The surface this binder covered on phosphoglycolate phosphatase from Gammaproteobacteria ran from a proline-bearing loop, across a helix with several charged side chains, to a strand tryptophan and a loop where a valine sat among glutamates and serines. The binder was a 63-residue minibinder that laid two helices over that surface. Every structure and binding effect here was a model's prediction, presumably a reasonable guess, but never measured.

Target sequence: MAKIYLFDWGGTLMVNPPEMKGKMCEWEHVEAITGAHDTLALLSQQGCKLYVATGAGDSSEADIVAAFKRVGLDEYILGYFCQSNLGIGKGTAAYYQAIVDALGIDASEITMVGDILHRDIEPAIEAGLNAIWYTPDAPREEVSSDYQQVIHLSELCEL

Starting binder: SKRRERLRKKYLRRYEQLKALMIKTDKKVEQAKTGKEYAYYWRLGRRLQKMALKQLRKAHRLA

The predicted pose of the binder on its target:
Amino acid sequence: MAKIYLFDWGGTLMVNPPEMKGKMCEWEHVEAITGAHDTLALLSQQGCKLYVATGAGDSSEADIVAAFKRVGLDEYILGYFCQSNLGIGKGTAAYYQAIVDALGIDASEITMVGDILHRDIEPAIEAGLNAIWYTPDAPREEVSSDYQQVIHLSELCEL
Amino acid sequence: SKRRERLRKKYLRRYEQLKALMIKTDKKVEQAKTGKEYAYYWRLGRRLQKMALKQLRKAHRLA
Repeated sequence: MAKIYLFDWGGTLMVNPPEMKGKMCEWEHVEAITGAHDTLALLSQQGCKLYVATGAGDSSEADIVAAFKRVGLDEYILGYFCQSNLGIGKGTAAYYQAIVDALGIDASEITMVGDILHRDIEPAIEAGLNAIWYTPDAPREEVSSDYQQVIHLSELCEL
Repeated sequence: SKRRERLRKKYLRRYEQLKALMIKTDKKVEQAKTGKEYAYYWRLGRRLQKMALKQLRKAHRLA
């Protein structure tokens, strides 16, 4: 059974330092998060359907695709959801409901992966999605039974 | 234990209070007009998240 994943952009798939301003696709240097390439490649080989779900307000879908192309992750991504193409920013269950509606798939079939609990995880669960909290900089956090936690993206391949 | 449950609820209330501050900070990040203002609120939000996670972890240990 093919799994459907939504991935956050900054802090989950691509490095996003706060001091960098402007559109990521125009930065001098862009970088994939450690393990992102291998993880997305293997999930794709396993038949998973992979999407980006971001709250970025200053980047269009084309800008986001351009950033992913610069790090070679775009070949694994079937689609990109963002404020400009959904008309809703991230942060509430309504954002995730809009994605469910766009995909036309039961929310329970979709898993959100992100690094920010109150923007990526809790709202996704409220909308009926599964969620996996990605925390690369901390030991495993035993904070809830409502979602899984991974410390390295490669752990997604073992689920 | 009734003591454990009271403490757990106390930590969860603190988590919710910190989350409300993070949501306000998210709006400040979205509304920032300068790079300095953006970086200030972005860093504040990350600091608030660390504080909130400490409370959530304490609550979970008492569950």

Each mutant was compared with the parent sequence, meaning the best design up to that point. Replacements were always in the binder, and the contact partners named for them belonged to the target.

The first mutant combined K19Y and E30Q in helix 1. K19 had rested against target H118 and formed a salt bridge with E122, while E30 had no regular partner. Computed binding went down sharply, and the binder could not be placed reliably. Losing the positive charge beside E122 was a plausible cause, although the replacements were not tested separately.

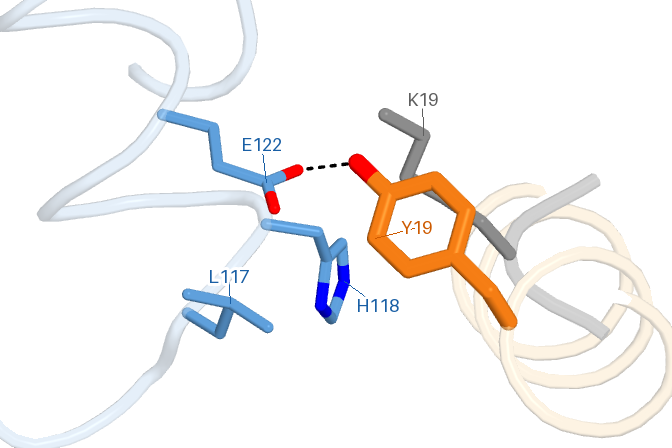
K19Y is shown with the old side chain in gray, the new one in orange, and target L117, H118 and E122 in blue. Only one of the repeated predictions is pictured each time, with dashes for its possible hydrogen bonds; some don't hold up in repeat predictions, and the text doesn't count them.

K19Y was then paired with Q49W and H60N in helix 2. Q49 had only grazed target D115, I116 and L117, whereas H60 lay against E142, V143 and S144. Predicted affinity was far lower. No dependable arrangement emerged, perhaps because contacts on both helices were disturbed together.

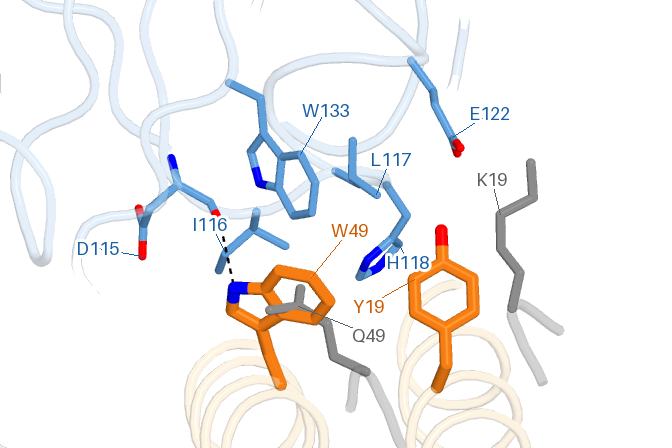
Q49W and K19Y appear near target D115, L117, H118, E122 and W133.

Next came K19R, at the lysine facing H118 and E122, with L56K, at a helix 2 leucine touching target V143. The pair was predicted to impair binding. The model left the new contacts uncertain, but arginine preserved the charge at 19, while lysine at 56 seemed a poor partner for a nonpolar valine.

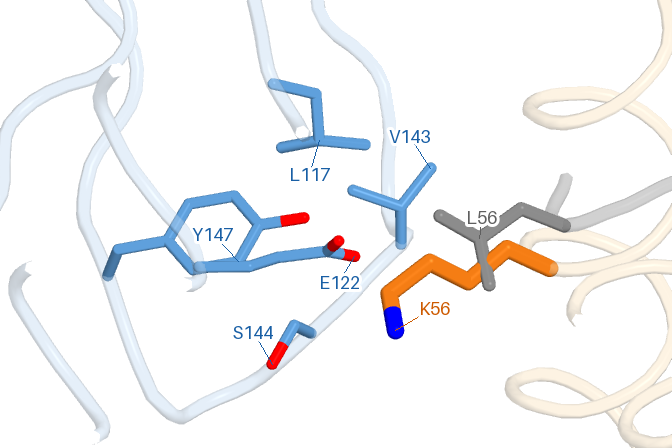
L56K is drawn with target L117, V143 and Y147.

Y15H, R46A and R57L altered polar contacts along the interface. Y15 in helix 1 had leaned on and hydrogen-bonded to target E122, and the helix 2 arginines R46 and R57 had paired with D115 and E141, respectively. The combination was computed to be highly unfavorable. With no trustworthy model of the complex, the cost could not be divided among them.

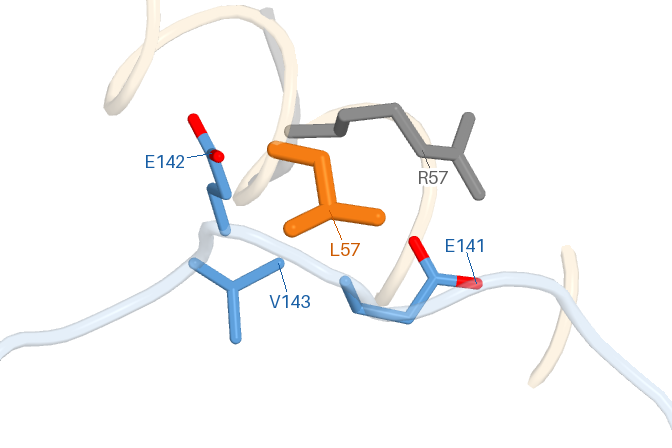
R57L is shown by target E141, E142 and V143, with the mutant laid onto the parent's pose.

Another mutant carried M22S, W42L and H60T. M22 in helix 1 had contacted target H118, W42 in helix 2 had covered P18, and H60 had met the E142 to S144 stretch. These replacements were expected to hurt badly. The binder's position became uncertain, possibly because each new side chain offered less surface.

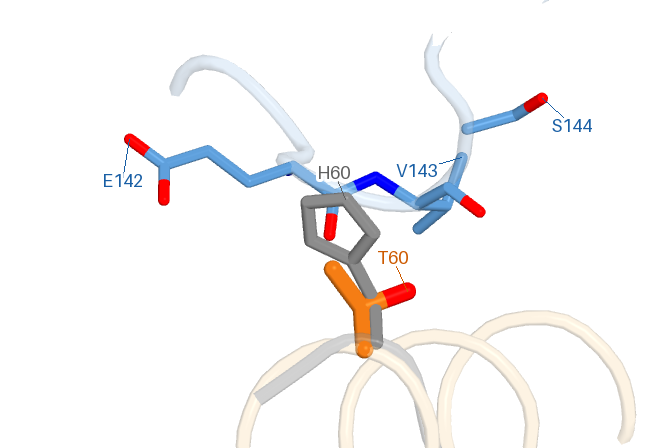
H60T appears beside target E142, V143 and S144, superimposed on the parent's pose.

Y15M and H60E changed the tyrosine bonded to target E122 and the histidine beside E142. Computed binding fell steeply, and no convincing complex was obtained. Methionine lacked the tyrosine hydroxyl, and glutamate brought negative charge toward an acidic loop, so either could have contributed.

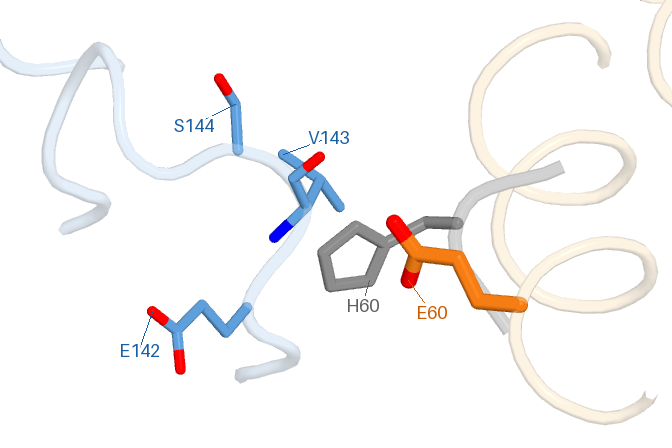
H60E is drawn with target E142, V143 and S144.

G35Q and L56N lay far apart on helix 2, where G35 had no consistent contact and L56 touched target V143. Predicted affinity was lower. Q35 hydrogen-bonded to the backbone of target P18 and M20 and lay against E19 and K21, but N56 only brushed V143 and Y147, and binder H60 lost S144. The added polar contacts apparently did not repay the weaker nonpolar fit at 56.

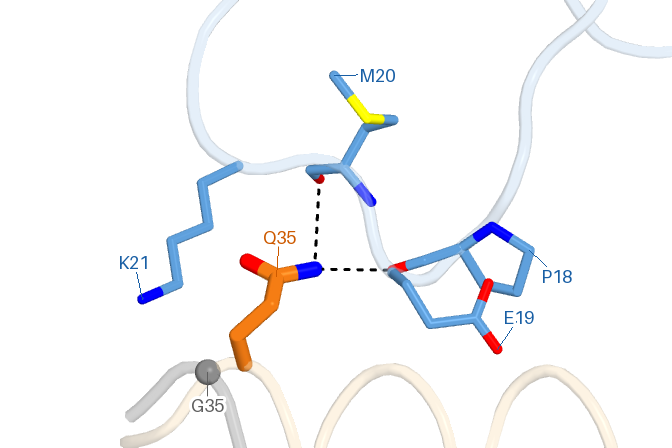
G35Q is shown alongside target P18, E19, M20 and K21.

Y38R and L53V, also in helix 2, replaced a tyrosine resting on target P18 and a leucine resting on W133. Computed binding went up greatly, and this mutant became the parent sequence. R38 kept the P18 contact and added a hydrogen bond to its backbone, while V53 touched both W133 and E141. Binder A39 now reached P18 and E19, and Q49 bonded to the D115 backbone. The smaller valine may have let the helix settle closer, though this pair alone could not assign the credit.

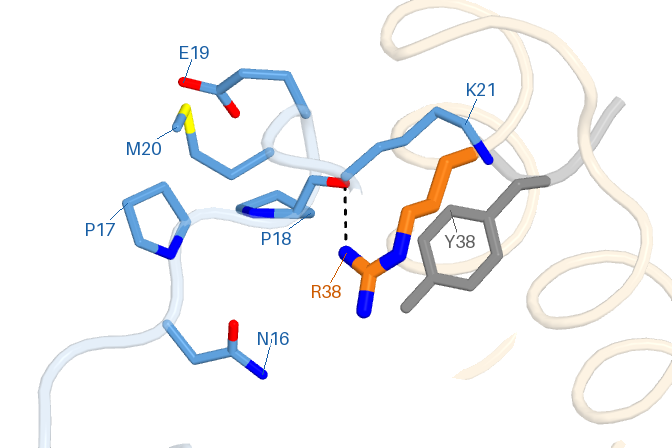
Y38R appears by the target loop from N16 to K21, including P18.

On that background, K19L and L56Y changed the lysine bridging to target E122 and the leucine on V143. They were predicted to impair binding severely. L19 still touched E122 but could not pair with its charge. Y56 traded V143 for hydrogen bonds to S144 and D146, and binder H60 lost E142 and V143, suggesting that the larger ring disturbed the fit along this loop.

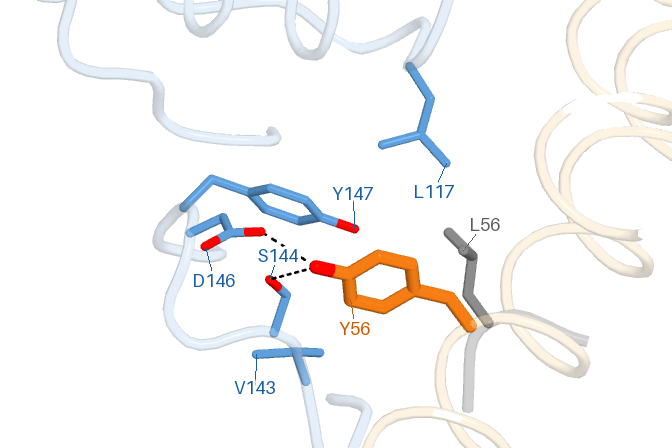
L56Y is drawn among target V143, S144, D146 and Y147.

Y15N, A32F and H60V involved the tyrosine on target E122, a loop alanine whose backbone bonded to K21, and the histidine spanning E142 to S144. The set was computed to be strongly unfavorable. Neither N15 nor F32 held a lasting contact, and V60 retained only V143. Binder K19 and R38 also stopped resting against H118 and P18, respectively, so the loosening seemed widespread.

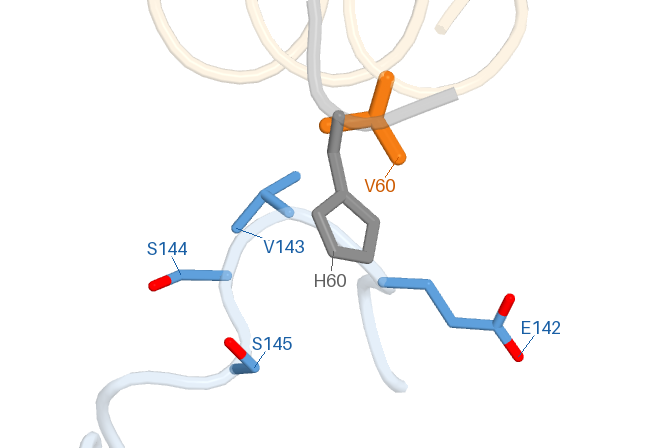
H60V is shown with target E142, V143, S144 and S145.

R43F, L56Y and R57F put aromatic rings along helix 2. R43 had skimmed target P18 and E19, L56 had touched V143, and R57 had paired with E141. Predicted affinity was much lower. F43 reached P18, F57 lay against E141, V143 and S144, and Y56 moved to D146 and Y147. Binder Q49 lost its D115 backbone bond and H60 lost E142, so the added bulk may have displaced the helix.

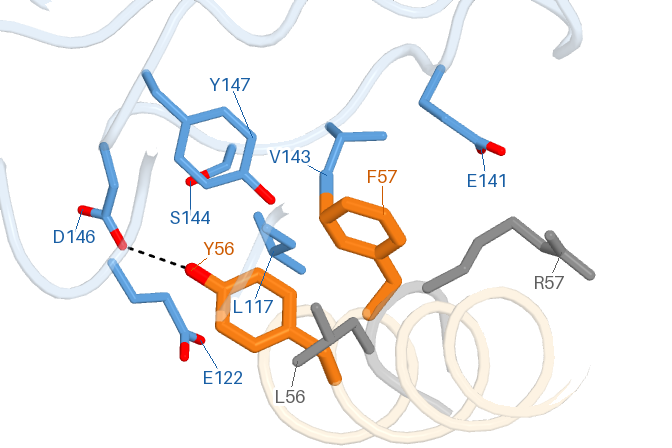
R57F and L56Y appear near target E141, V143, S144, D146 and Y147.

A39Y and R57E replaced the alanine against target P18 and E19 and the arginine paired with E141. This mutant was expected to hurt binding. Y39 kept only P18, and E57 placed its negative charge close to E141, making repulsion a likely contributor.

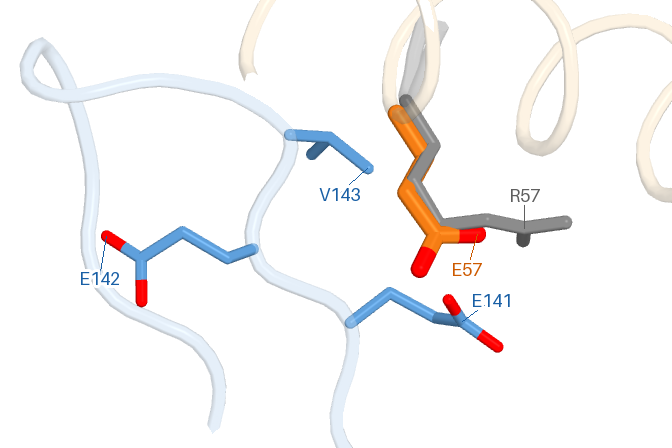
R57E is drawn beside target E141, E142 and V143.

T34L, G35K and A39Q clustered where the binder's loop entered helix 2. T34 had lightly touched target K21, G35 had grazed P18, E19 and K21, and A39 had sat against P18 and E19. Computed binding dropped a long way. L34 had no regular partner, and K35 and Q39 scarcely reached E19. Binder R38 shifted its packing from P18 to K21, and R46 lost its salt bridge to D115. Larger side chains may have fitted poorly so close to the target loop.

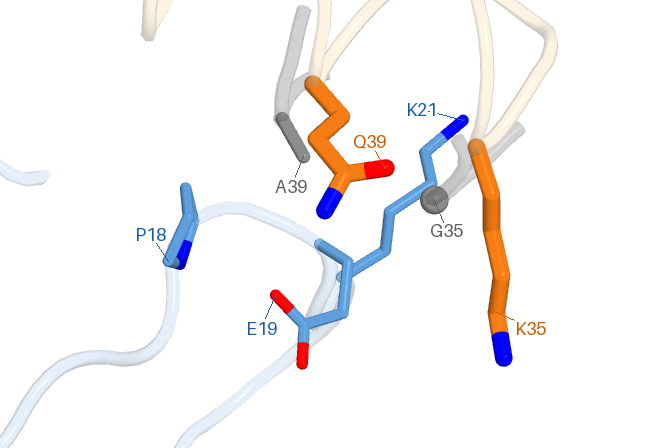
A39Q and G35K are shown with target P18, E19 and K21.

R46E, L56V and R57L changed the residues facing target D115, V143 and E141, respectively. Together they were predicted to impair binding heavily. E46 made no lasting contact, V56 kept V143, and L57 touched E141 and V143, while binder V53 lost E141 and H60 lost S144. Reversing the charge near D115 was a reasonable suspect, though shortening residue 56 could also have mattered.

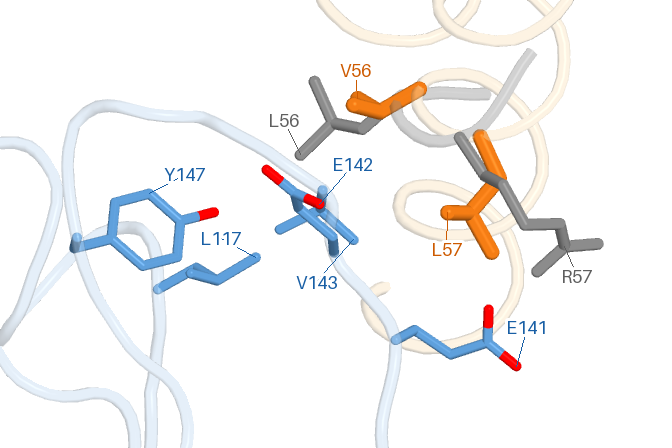
R57L and L56V appear with target L117, E141, V143 and Y147.

D26E lengthened a helix 1 aspartate that had hydrogen-bonded to target H118 and paired with R119, and W42V shrank the tryptophan on P18. Predicted affinity was essentially unchanged, and the parent sequence stayed. E26 preserved the aspartate's interactions and V42 still touched P18. Binder R46 lost its D115 salt bridge, perhaps offset by I23 meeting H118 and R38 bonding to the backbone of P17 and M20.

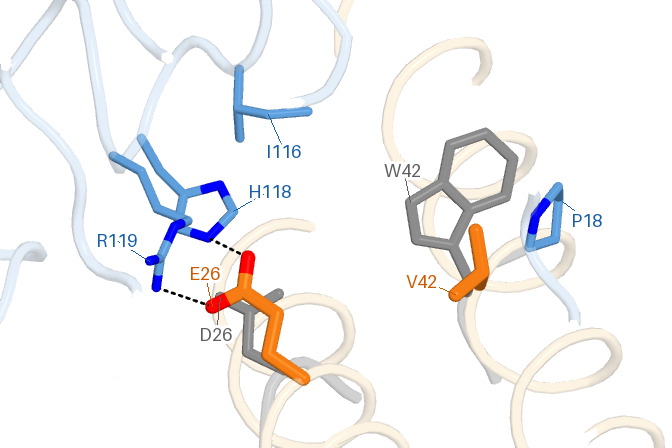
D26E and W42V are drawn with target P18, I116, H118 and R119.

In the mutant with I23Y, R43A and H60R, the helix 1 isoleucine had only brushed target H118, R43 had skimmed P18 and E19, and H60 had covered E142 to S144. Computed binding stayed about level, so these replacements were not kept. Y23 bonded to the backbone of target G91 and H118, and R60 lay along V143 to S145, hydrogen-bonding to S145. A43 had no stable contact and binder Q49 lost its D115 bond, so gains and losses may have cancelled.

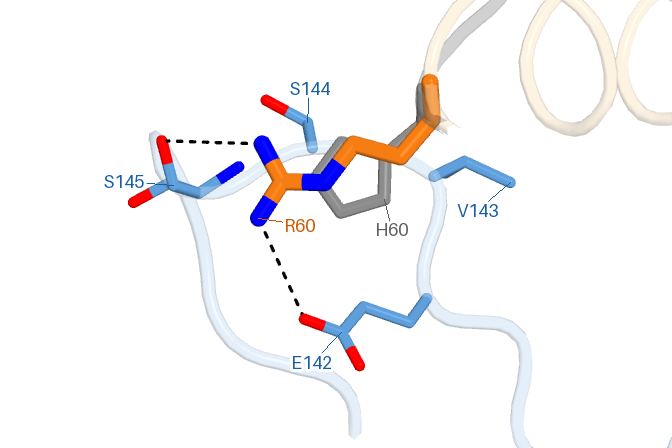
H60R is shown beside target E142, V143, S144 and S145.

R38Y, A52G and R57I restored the tyrosine where arginine had bonded to target P18, trimmed a helix 2 alanine with no regular partner, and replaced the arginine paired with E141. The combination was computed to be favorable and became the parent sequence. Y38 rested on P18, G52 remained without a partner, and I57 lay against E141 and V143. Binder R43 gained contact with P18, Q49 with L117, and H60 a hydrogen bond to E142, while V53 lost E141. Isoleucine may have suited the spot beside V143, but leucine and phenylalanine there had appeared in unfavorable mutants, so nonpolar character alone was no guarantee.

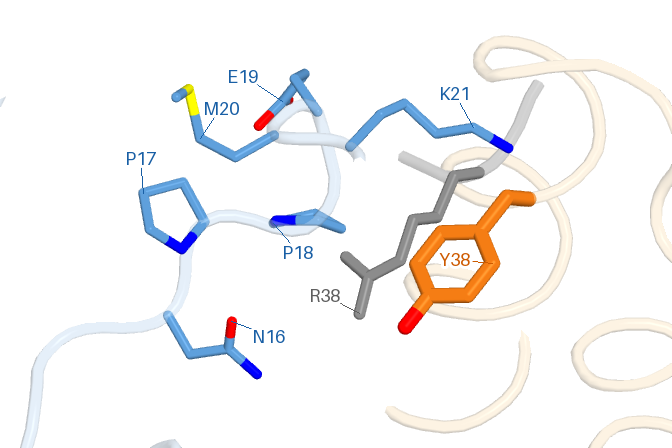
R38Y appears with target residues N16 to K21, including P18.

R14K and Y38R changed a helix 1 arginine with no consistent target contact and the tyrosine on P18. Predicted affinity hardly moved, and the parent sequence was retained. R38 regained its bond to the P18 backbone, but binder R43 lost its packing against P18, H60 its hydrogen bond to E142, and R61 a salt bridge to E141. Arginine and tyrosine thus looked roughly interchangeable at 38, which pointed indirectly to L53V as the main source of the earlier large gain.

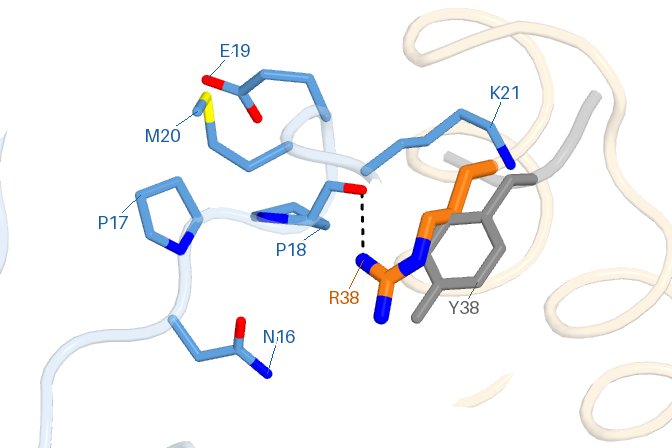
Y38R is drawn by target P17, P18, E19 and M20.

The best design overall carried A52G, L53V and R57I, with position 38 back to tyrosine. Its predicted affinity was far higher than that of the starting binder, and its interface was modelled with confidence.

Final binder: SKRRERLRKKYLRRYEQLKALMIKTDKKVEQAKTGKEYAYYWRLGRRLQKMGVKQLIKAHRLA

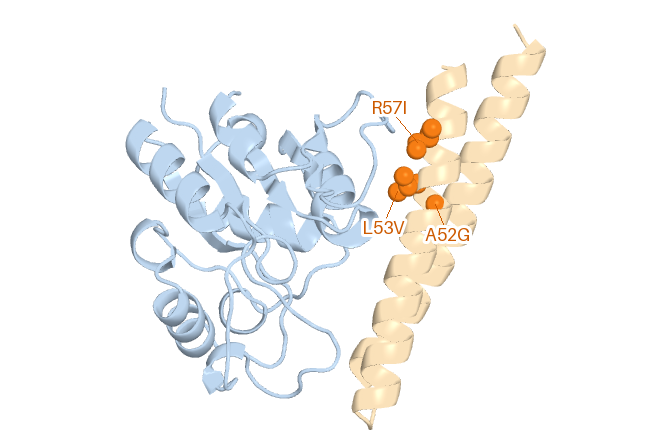
The whole final complex is shown with the target in pale blue, the binder in pale orange, and side chains that differ from the start as orange spheres.

Against the target's helix, the predictions favored complementary polar groups on binder helix 1: Y15 and a positive K19 for E122, and an acidic residue at 26 for H118 and R119, with M22 resting against H118. On helix 2, they favored tyrosine or arginine at 38 and a small A39 against target P18, supported by W42 and R43, both of which could be made smaller in some combinations. Binder R46 and Q49 addressed D115 and the nearby backbone, although the R46 salt bridge was not always needed.

Farther along, the preferred side chains were compact and nonpolar, with V53 on target W133, L56 on V143 and I57 against E141 and V143, followed by histidine, or possibly arginine, at 60 and R61 paired with E141. Since every mutant carried several replacements, these preferences remained inferences. Within that limit, the predictions argued against acidic residues at 46, 57 or 60, replacing Y15 or K19, enlarging A39, and putting a polar or bulky residue at 56, even when it offered new hydrogen bonds.